Q: What surface does this antibody Fv cover on its target, a thioredoxin-like fold domain-containing protein from Kaistella carnis?

Target sequence: MSCKIILKNAAISALIFGSSWCSACPEELLQISGLYSKWKEQGVEVVFVSLDTDAEVFKNFVERFPFVSISDYKKWESSAVKNYHIFETPTIFFAG

Starting design: VH: QVQLVESGGGVVQPGRSLRLSCASSGFTFSKGTIHWVRQPPGKGLEWVAFIHLLIDFSYYSDSVKGRFTISRDNSKNTVYLQMNSLRAEDTALYYCARASASKKTGSYFEYWGQGTLVTVSS VL: EIVLTQSPSSLSASVQDRVTITCRASQVVDSDLAWFQQKPGKAPKLLIYAASNLQSGVPSRFRGSGSGTDFTLTISSLQPEDFATYYCQQNFEGPQTFGGGTKVDIK

Predicted structure:
């Protein structure tokens, strides 16, 4: 367990950056899926930010994960990728 | 030691089907990806498709989408490529390759099989 | 899809020459580029990953450099066993693509 959050009254978001073609992404996404109900109970919102550019590929990939998944279909040109300086996947950020 | 061995290649007429096998050993068949990469005789490498080993998800190149299907049998540590409606341009040496689940070095094809030749001719 | 253009398409060089091969991507791929060596009748072998990292077991005479769209594979002192075709490959986005190859012949 790489992260321990002391939850307060404010919502916290866990942003996961990844893609359908990322070989390492399914393992991390499944590990977070296993934590999701406990994290949600503790007030942590989980969002997967996908780098996929094909909408059907994206939907097919994310349908197995319990958390919210989003994509602007701009891959590495995404403003979120640039603003967070994402250089590898998977990468997780916590924001409160 | 990781090993990948392809089989199932042969000579077939256009419109027919073949199923290739990629048998693996020396690693846990539980994570990372297996890719199919083909090389027409005397030509370069072309990526064909991949399957994630941890989840049921596959992705295909536009040139084979709708005709080829990737599947697996975890009990045999084997990935399959079902090739339907074969065309002359599908003639190639077909390799399988593994990309690890490493976050820092993943998606690079560290291990390759020897290839299995598919010839589509009338 | 991202097109990778390798140059030259072929070259001849003498043992101990310095050889430089380039790969240009049609759009930015950051450092998500690999180099492979393929000898006749053999499967490709990974040499360089993430543009500049030497794969385990690969001789130190191989060096990768570059980022963005322009990448270089350098062999600092060509050896007889380096006769092969070299391919670049991007894994910045799916579908992943390969360059057209550079054949290196030993004089």
């Amino acid at each position: 367990m790489s992260c321990k959050i002391i939850l307060k009254n404010a919502a916290i978001s866990a942003l996961i950056f990844g893609s359908s073609w990322c070989s390492a992404c399914p393992e991390e996404l499944l590990q977070i899926s296993g934590l999701y109900s406990k994290w949600k109970e503790q007030g942590v919102e989980v969002v997967f930010v996908s780098l996929d550019t094909d909408a059907e590929v994206f939907k097919n990939f994310v349908e197995r994960f319990p958390f919210v998944s989003i994509s602007d279909y701009k891959k590495w040109e995404s403003s979120a990728v640039k603003n967070y300086h994402i250089f590898e996947t998977p990468t997780i950020f916590f924001a409160g | 030691q990781v090993q990948l061995v392809e089989s199932g290649g042969g000579v077939v007429q256009p419109g027919r089907s073949l199923r290739l096998s990629c048998a693996s050993s020396g690693f846990t068949f539980s994570k990372g990806t297996i890719h199919w990469v083909r090389q027409p005789p005397g030509k370069g490498l072309e990526w064909v498709a991949f399957i994630h080993l941890l989840i049921d998800f596959s992705y295909y190149s536009d040139s084979v989408k709708g005709r080829f299907t990737i599947s697996r049998d975890n009990s045999k540590n084997t990935v399959y490529l079902q090739m339907n409606s074969l065309r002359a341009e599908d003639t190639a040496l077909y390799y399988c390759a593994r990309a690890s689940a490493s976050k820092k070095t993943g998606s690079y094809f560290e291990y390759w099989g020897q290839g299995t030749l598919v010839t589509v001719s009338s | 899809e991202i097109v990778l253009t390798q140059s030259p398409s072929s070259l001849s060089a003498s043992v101990q020459d310095r050889v430089t091969i380039t790969c240009r991507a049609s759009q930015v791929v950051d450092s998500d580029l690999a180099w492979f060596q393929q000898k006749p009748g053999k499967a490709p072998k990974l040499l360089i990953y993430a543009a500049s990292n030497l794969q385990s077991g690969v001789p130190s005479r191989f060096r990768g450099s570059g980022s963005g769209t322009d990448f270089t594979l350098t062999i600092s002192s060509l050896q007889p066993e380096d006769f092969a075709t070299y391919y670049c490959q991007q894994n910045f986005e799916g579908p992943q693509t390969f360059g057209g190859g550079t054949k290196v012949d030993i004089k």

A: It covers the target's Ser20–Trp21–Cys22–Ser23 loop, a helical patch including Pro26, Glu27, Leu30, Phe61 and Arg64, and loops around Lys75 and Pro90. Numbering is sequential along each chain, and residues without a heavy-chain or light-chain label are the target's. All structures and binding effects here are predictions, which experiments might contradict.

Q: With the starting design as the reference, what does heavy-chain p.Phe57Gln do?

A: The phenylalanine rests against Ser20, Asn60 and Phe61. Predicted binding is about unchanged. Glutamine hydrogen-bonds to Arg64 and the Asn60 backbone, perhaps making up for the lost packing. The reference stays.

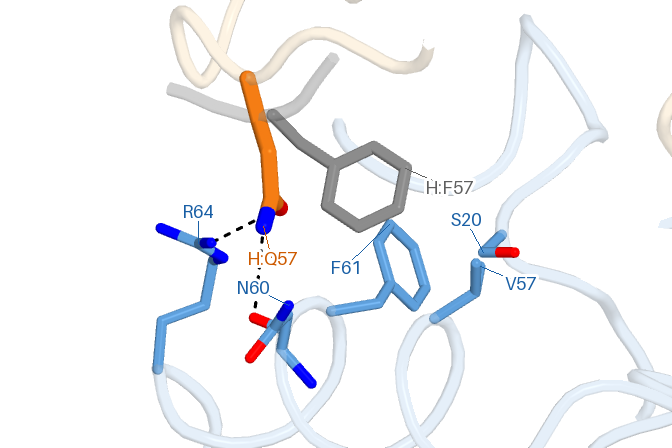
Heavy-chain p.Phe57Gln near Asn60, Phe61 and Arg64, with the old side chain gray, the new one orange and target residues blue. The close-ups each come from a single predicted structure, whose polar contacts are dashed; only those that persist from model to model count as bonds in the text.

Q: And heavy-chain p.His52Met?

A: The histidine hydrogen-bonds to the Ser20 backbone and touches Pro26. The modelled interaction gets much weaker, and no reliable pose emerges. Methionine has neither a ring nor a side-chain hydrogen-bond donor, which this spot may need.

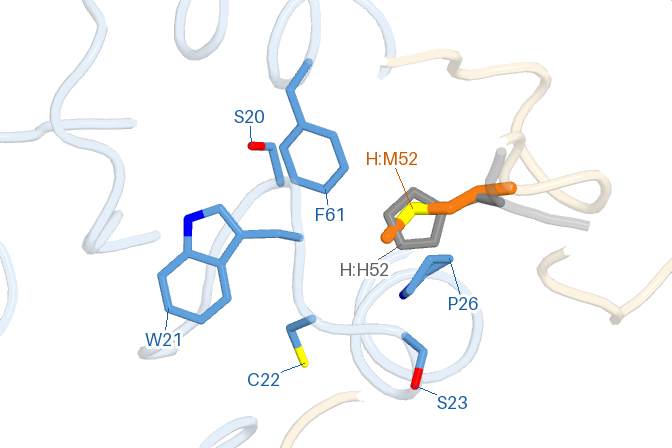
Heavy-chain p.His52Met near Ser20, Ser23 and Pro26.

Q: How do heavy-chain p.Lys31Asn, p.Asp56Ala and p.Ala99Ser fare together?

A: In that order, the old residues form a salt bridge with Glu27, make a backbone hydrogen bond to Arg64, and graze Ser23. The trial is a predicted loss, with an uncertain pose. Removing the charge opposite Glu27 could be responsible, but that replacement is not isolated.

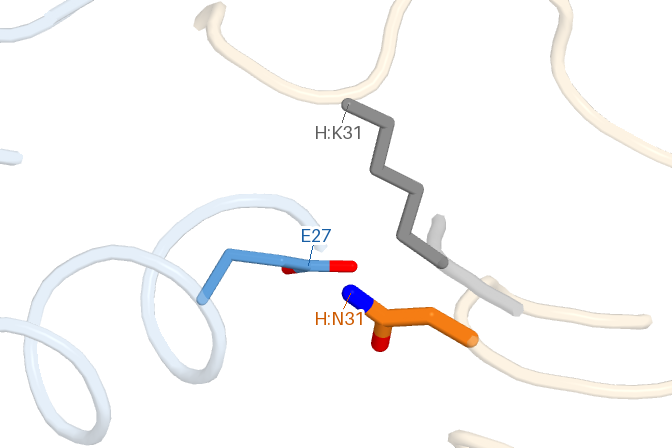
Heavy-chain p.Lys31Asn beside Glu27.

Q: What about heavy-chain p.Phe57Tyr, p.Ser102Leu and p.Ser107Ile?

A: The phenylalanine meets Ser20, Asn60 and Phe61; the serines brush Ala24 and the Trp21–Ser23 stretch, respectively. This set is predicted to impair binding greatly. The complex cannot be placed reliably, and since every replacement adds bulk, crowding is plausible.

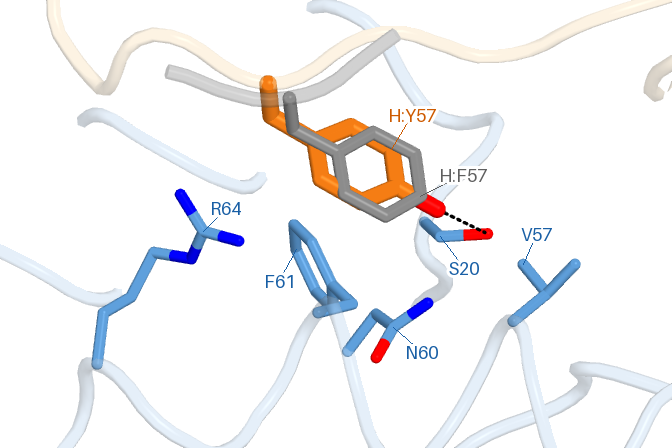
Heavy-chain p.Phe57Tyr near Ser20, Asn60 and Phe61.

Q: What happens with heavy-chain p.Ala99Asp and p.Ala101Pro?

A: Both alanines skim Ser23, and the latter also Ala24. The pair is predicted to improve binding and enters the reference. Aspartate hydrogen-bonds to Ser23 and proline nestles against it. Heavy-chain Lys103 gains contact with Glu88 and a backbone-to-backbone hydrogen bond with Thr89, while heavy-chain Ile55 bonds through its backbone to Arg64. Proline may stiffen CDR-H3 as aspartate anchors it, though their shares cannot be separated.

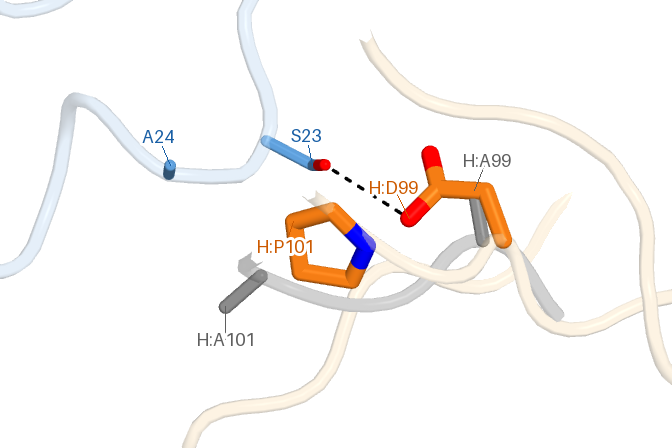
Heavy-chain p.Ala99Asp and p.Ala101Pro by Ser23 and Ala24, with the old binder overlaid on the new pose.

Q: Where do heavy-chain p.His52Tyr, p.Ile55Tyr and p.Lys104Asn lead?

A: The histidine bonds to the Ser20 backbone and touches Ser23 and Pro26. The isoleucine sits among Pro26, Leu30, Phe61 and Arg64, and the lysine grazes Glu88. The modelled interaction gets weaker. Heavy-chain Tyr52 adds a bond to the Cys22 backbone, but heavy-chain Tyr55 trades Pro26 and Arg64 for Phe65 and a bond to the Phe61 backbone. Asparagine makes no lasting contact. A large ring at heavy-chain position 55 may fit poorly.

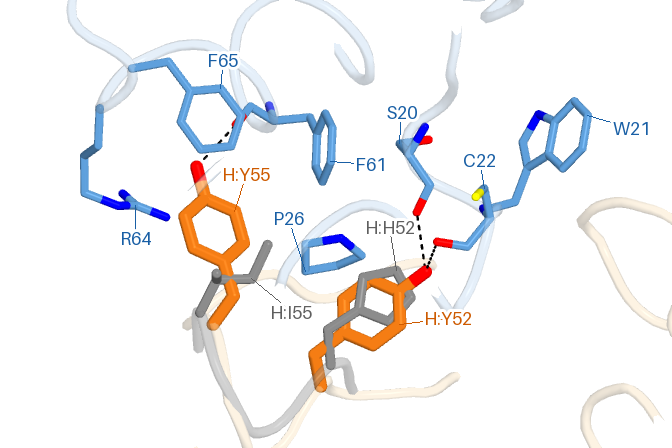
Heavy-chain p.His52Tyr and p.Ile55Tyr near Ser20, Pro26, Phe61 and Phe65.

Q: And heavy-chain p.His52Tyr with p.Leu54Thr?

A: The histidine has those same contacts, and the leucine lies against Pro26, Glu27 and Leu30. There is no clear predicted change, so the reference stands. Tyrosine bonds to the Ser20 and Cys22 backbones, while threonine only brushes Pro26 and Leu30. A hydrogen-bonding ring seems tolerable in place of histidine, although opposing effects could be cancelling.

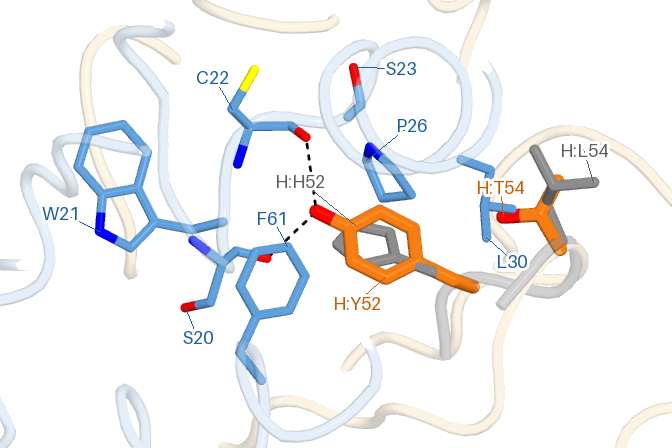
Heavy-chain p.His52Tyr and p.Leu54Thr near Ser20, Cys22, Pro26 and Leu30.

Q: What comes of heavy-chain p.Tyr59Glu with light-chain p.Asp30Arg and p.Glu93Asp?

A: The tyrosine touches Val57, light-chain Asp30 sits near the like-charged Glu77, and light-chain Glu93 hydrogen-bonds to Thr53. The result is a predicted gain, and all three are carried forward. Arginine lies against Trp76 and Phe87, and the new aspartate forms a salt bridge with Lys75, though light-chain Asp32 loses its own. Heavy-chain Glu59 scarcely reaches Val57. Relieving repulsion and adding packing against aromatic rings may outweigh the lost contacts.

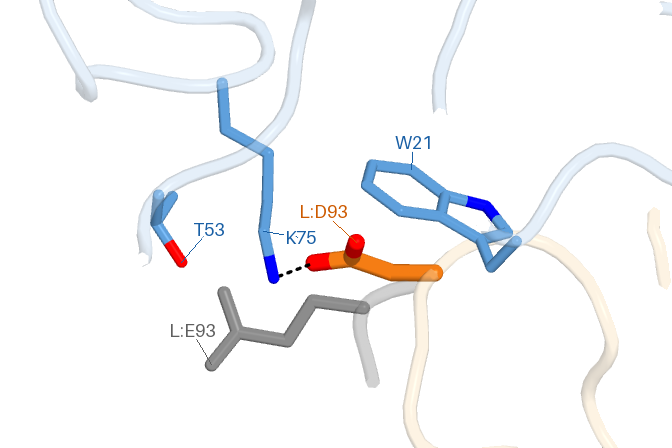
Light-chain p.Glu93Asp near Trp21, Thr53 and Lys75.

Q: Does heavy-chain p.Thr33Ala matter?

A: In this reference the threonine only grazes Ser23. Predicted binding holds about level, and the replacement is not kept. Alanine grazes Ser23 too, while CDR-H3 contacts shift, suggesting that the hydroxyl is dispensable here.

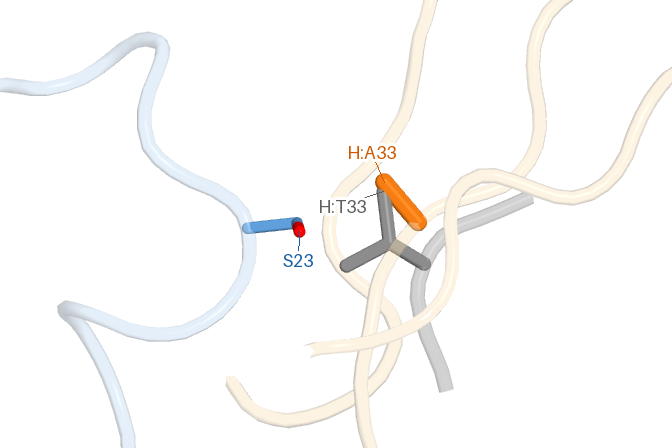
Heavy-chain p.Thr33Ala beside Ser23.

Q: How about heavy-chain p.Ser102Leu and p.Lys103Met?

A: The serine brushes Ala24 and Thr89, and the lysine rests on Pro90. A large predicted loss follows. Leucine finds no stable partner, methionine just reaches Ala24, and heavy-chain Pro101 comes away from Ser23 and Ala24. Swapping polar for hydrophobic side chains may unseat the loop. Both trials containing this leucine fare badly, but neither isolates it.

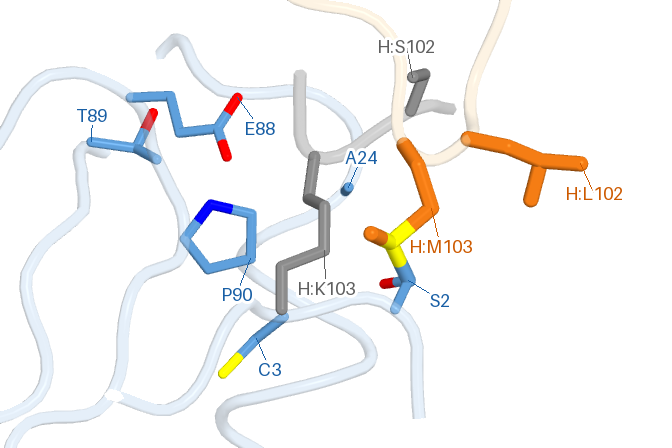
Heavy-chain p.Ser102Leu and p.Lys103Met near Ala24, Thr89 and Pro90.

Q: What is the effect of heavy-chain p.Ile55Phe with light-chain p.Arg30Lys?

A: The isoleucine contacts Pro26, Leu30, Phe61 and Arg64; the arginine, Trp76 and Phe87. The modelled interaction becomes far weaker. Phenylalanine exchanges Leu30 for Phe65, and lysine merely skims Phe87. The ring may be too bulky, or lysine may miss arginine's flat guanidinium group, which suits aromatic neighbours.

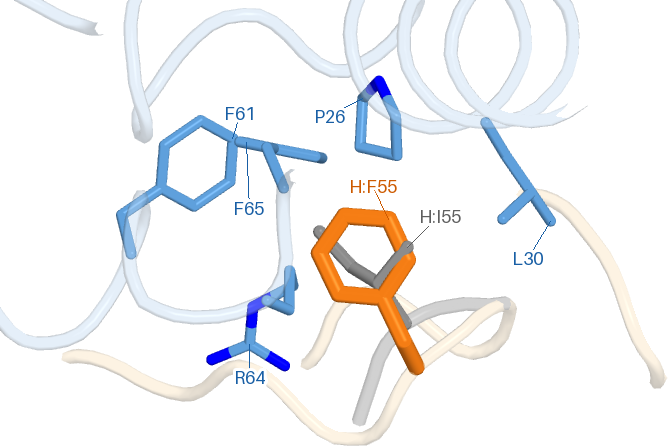
Heavy-chain p.Ile55Phe among Pro26, Leu30, Phe61, Arg64 and Phe65.

Q: And heavy-chain p.Asp56Ala alone?

A: The aspartate's backbone hydrogen-bonds to Arg64. The prediction is essentially unchanged, as is the reference. Alanine has no persistent target contact, so the position appears to contribute little. That hints that the earlier loss involving this replacement stems from its companions.

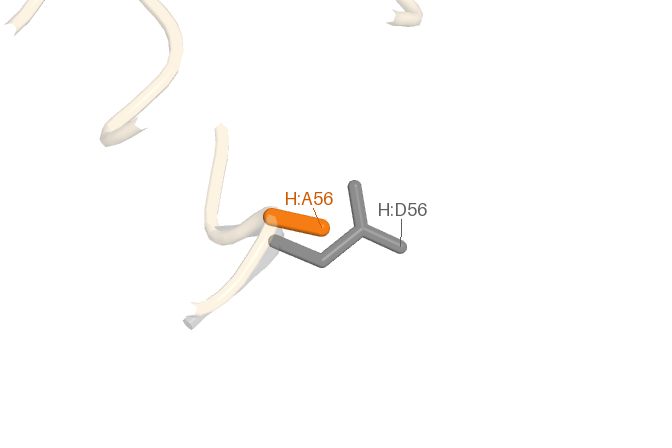
Heavy-chain p.Asp56Ala, with no target residue near enough to draw.

Q: What do heavy-chain p.Phe50Trp and p.Ser107Thr do alongside light-chain p.Arg30Leu?

A: The phenylalanine meets Trp21, the serine grazes Ser23, and the arginine spans Trp76 and Phe87. Together they are predicted to impair binding severely. Tryptophan touches Ser20 and Trp21, threonine brushes Trp21, and leucine keeps only Trp76. Heavy-chain His52 moves its bond from the Ser20 backbone to that of Ser23. Added bulk may disturb the fit around this loop, and losing arginine may also cost.

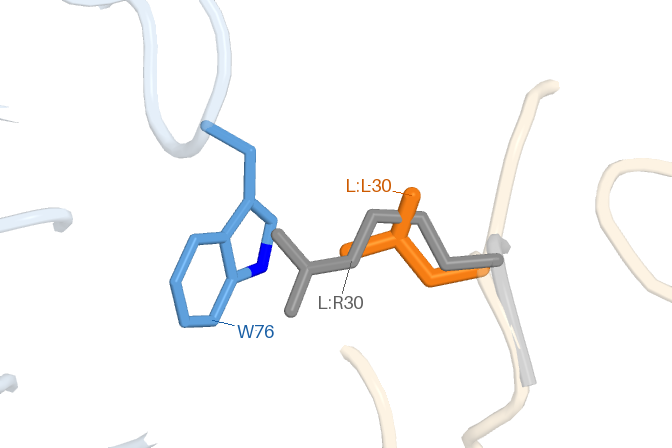
Light-chain p.Arg30Leu beside Trp76, with the old binder overlaid on the new pose.

Q: What about heavy-chain p.His52Tyr and p.Leu54Ile with light-chain p.Arg30Asp?

A: The histidine engages Ser20, Ser23 and Pro26, the leucine Glu27 and Leu30, and the arginine Trp76 and Phe87. The predicted loss is large. Both heavy-chain replacements preserve their contacts, whereas aspartate leaves Trp76 and hardly reaches Phe87. That makes the light-chain reversal the likeliest cause, perhaps through renewed repulsion with Glu77.

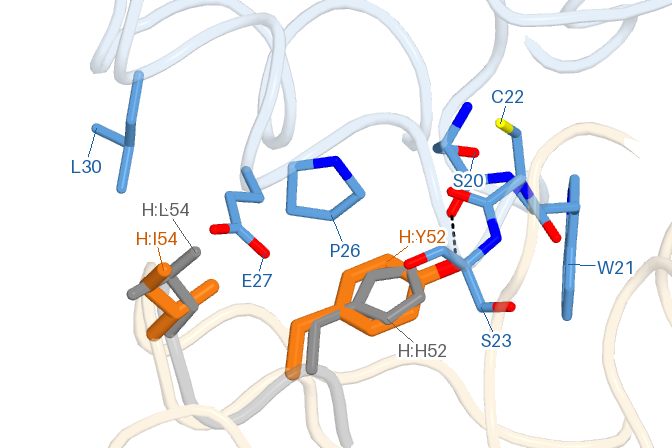
Heavy-chain p.His52Tyr and p.Leu54Ile near Ser20, Pro26, Glu27 and Leu30.

Q: How does heavy-chain p.Phe57Trp fare?

A: The phenylalanine sits among Ser20, Asn60, Phe61 and Arg64. Tryptophan is predicted to impair binding sharply, leaving no trustworthy pose. With glutamine tolerated and tyrosine part of another large loss, space here seems limited to about the size of phenylalanine.

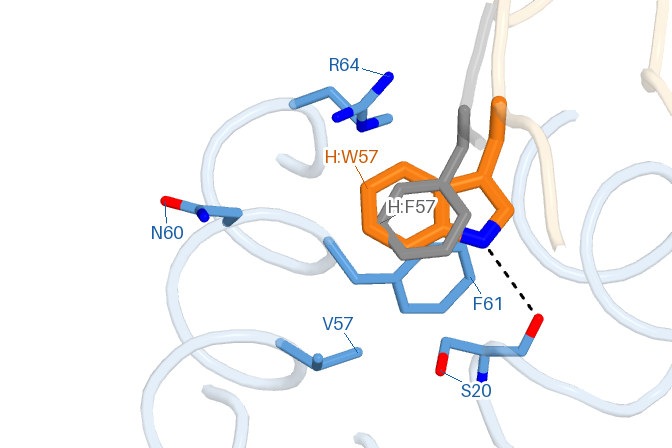
Heavy-chain p.Phe57Trp near Ser20, Asn60, Phe61 and Arg64.

Q: And light-chain p.Phe92Asn?

A: This phenylalanine leans on Trp76. The modelled interaction gets stronger, and the reference takes up the replacement. Asparagine's backbone hydrogen-bonds to Lys75. Light-chain Asp93 trades its salt bridge for hydrogen bonds to Ser19 and Trp76, and light-chain Pro95 meets Trp21, although light-chain Arg30 loses its packing with Phe87. The smaller, polar residue probably lets CDR-L3 settle more favorably.

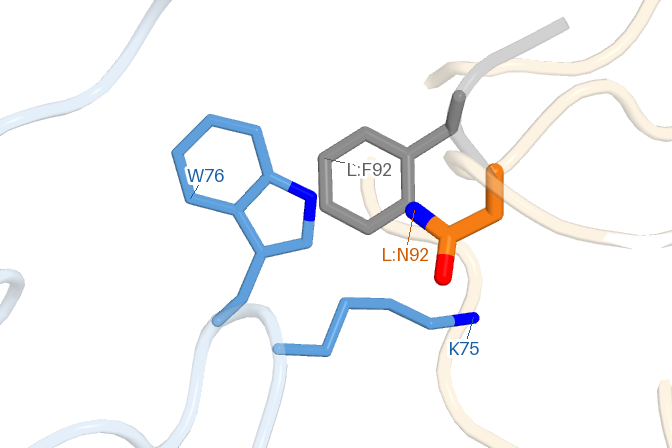
Light-chain p.Phe92Asn beside Lys75 and Trp76.

Q: What happens with heavy-chain p.Phe50Arg, p.Pro101Glu and p.Lys104Gly?

A: The phenylalanine touches Trp21, the proline Ser23 and Ala24, and the lysine Glu88. Predicted binding stays about the same, so none is kept. Arginine still meets Trp21, glutamate retains Ser23, and glycine skims Glu88 and Thr89. Contacts rearrange around Trp21 without clearly explaining the balance, but none of the old side chains appears indispensable.

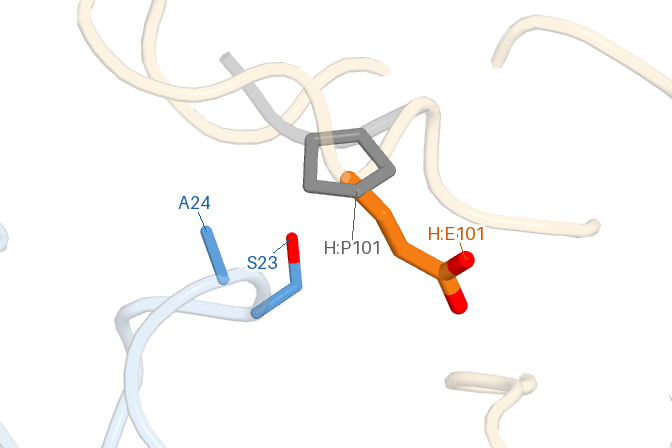
Heavy-chain p.Pro101Glu beside Ser23 and Ala24.

Q: Which design comes out best overall?

A: It combines heavy-chain p.Tyr59Glu, p.Ala99Asp and p.Ala101Pro with light-chain p.Asp30Arg, p.Phe92Asn and p.Glu93Asp. It is predicted to bind far better than the start, with a confidently modelled interface.

Final design: VH: QVQLVESGGGVVQPGRSLRLSCASSGFTFSKGTIHWVRQPPGKGLEWVAFIHLLIDFSEYSDSVKGRFTISRDNSKNTVYLQMNSLRAEDTALYYCARDSPSKKTGSYFEYWGQGTLVTVSS VL: EIVLTQSPSSLSASVQDRVTITCRASQVVRSDLAWFQQKPGKAPKLLIYAASNLQSGVPSRFRGSGSGTDFTLTISSLQPEDFATYYCQQNNDGPQTFGGGTKVDIK

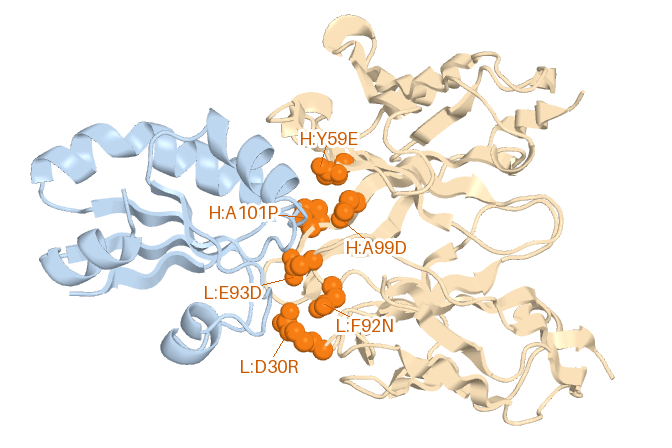
The final complex, with the target pale blue, the binder pale orange and side chains differing from the start as orange spheres.

Q: What does this target want from a binder?

A: Against the helical patch, the predictions favor aliphatic side chains at heavy-chain positions 54 and 55, nothing larger than phenylalanine at 57, and heavy-chain Lys31 opposite Glu27. At the Ser20–Ser23 loop, they favor a hydrogen-bonding ring at heavy-chain 52 and the pairing of heavy-chain Asp99 with Pro101, though the proline seems replaceable. Heavy-chain Lys103 extends the interface to Glu88, Thr89 and Pro90. Around Lys75 and Trp76, they favor light-chain Arg30 and the short, polar light-chain Asn92 and Asp93.

The clearest things to avoid are methionine at heavy-chain 52 and tryptophan at heavy-chain 57, each a large predicted loss alone. Combined replacements also caution, less certainly, against aromatic rings at heavy-chain 55, hydrophobic or bulkier residues at heavy-chain 102, 103 and 107, and giving up light-chain Arg30.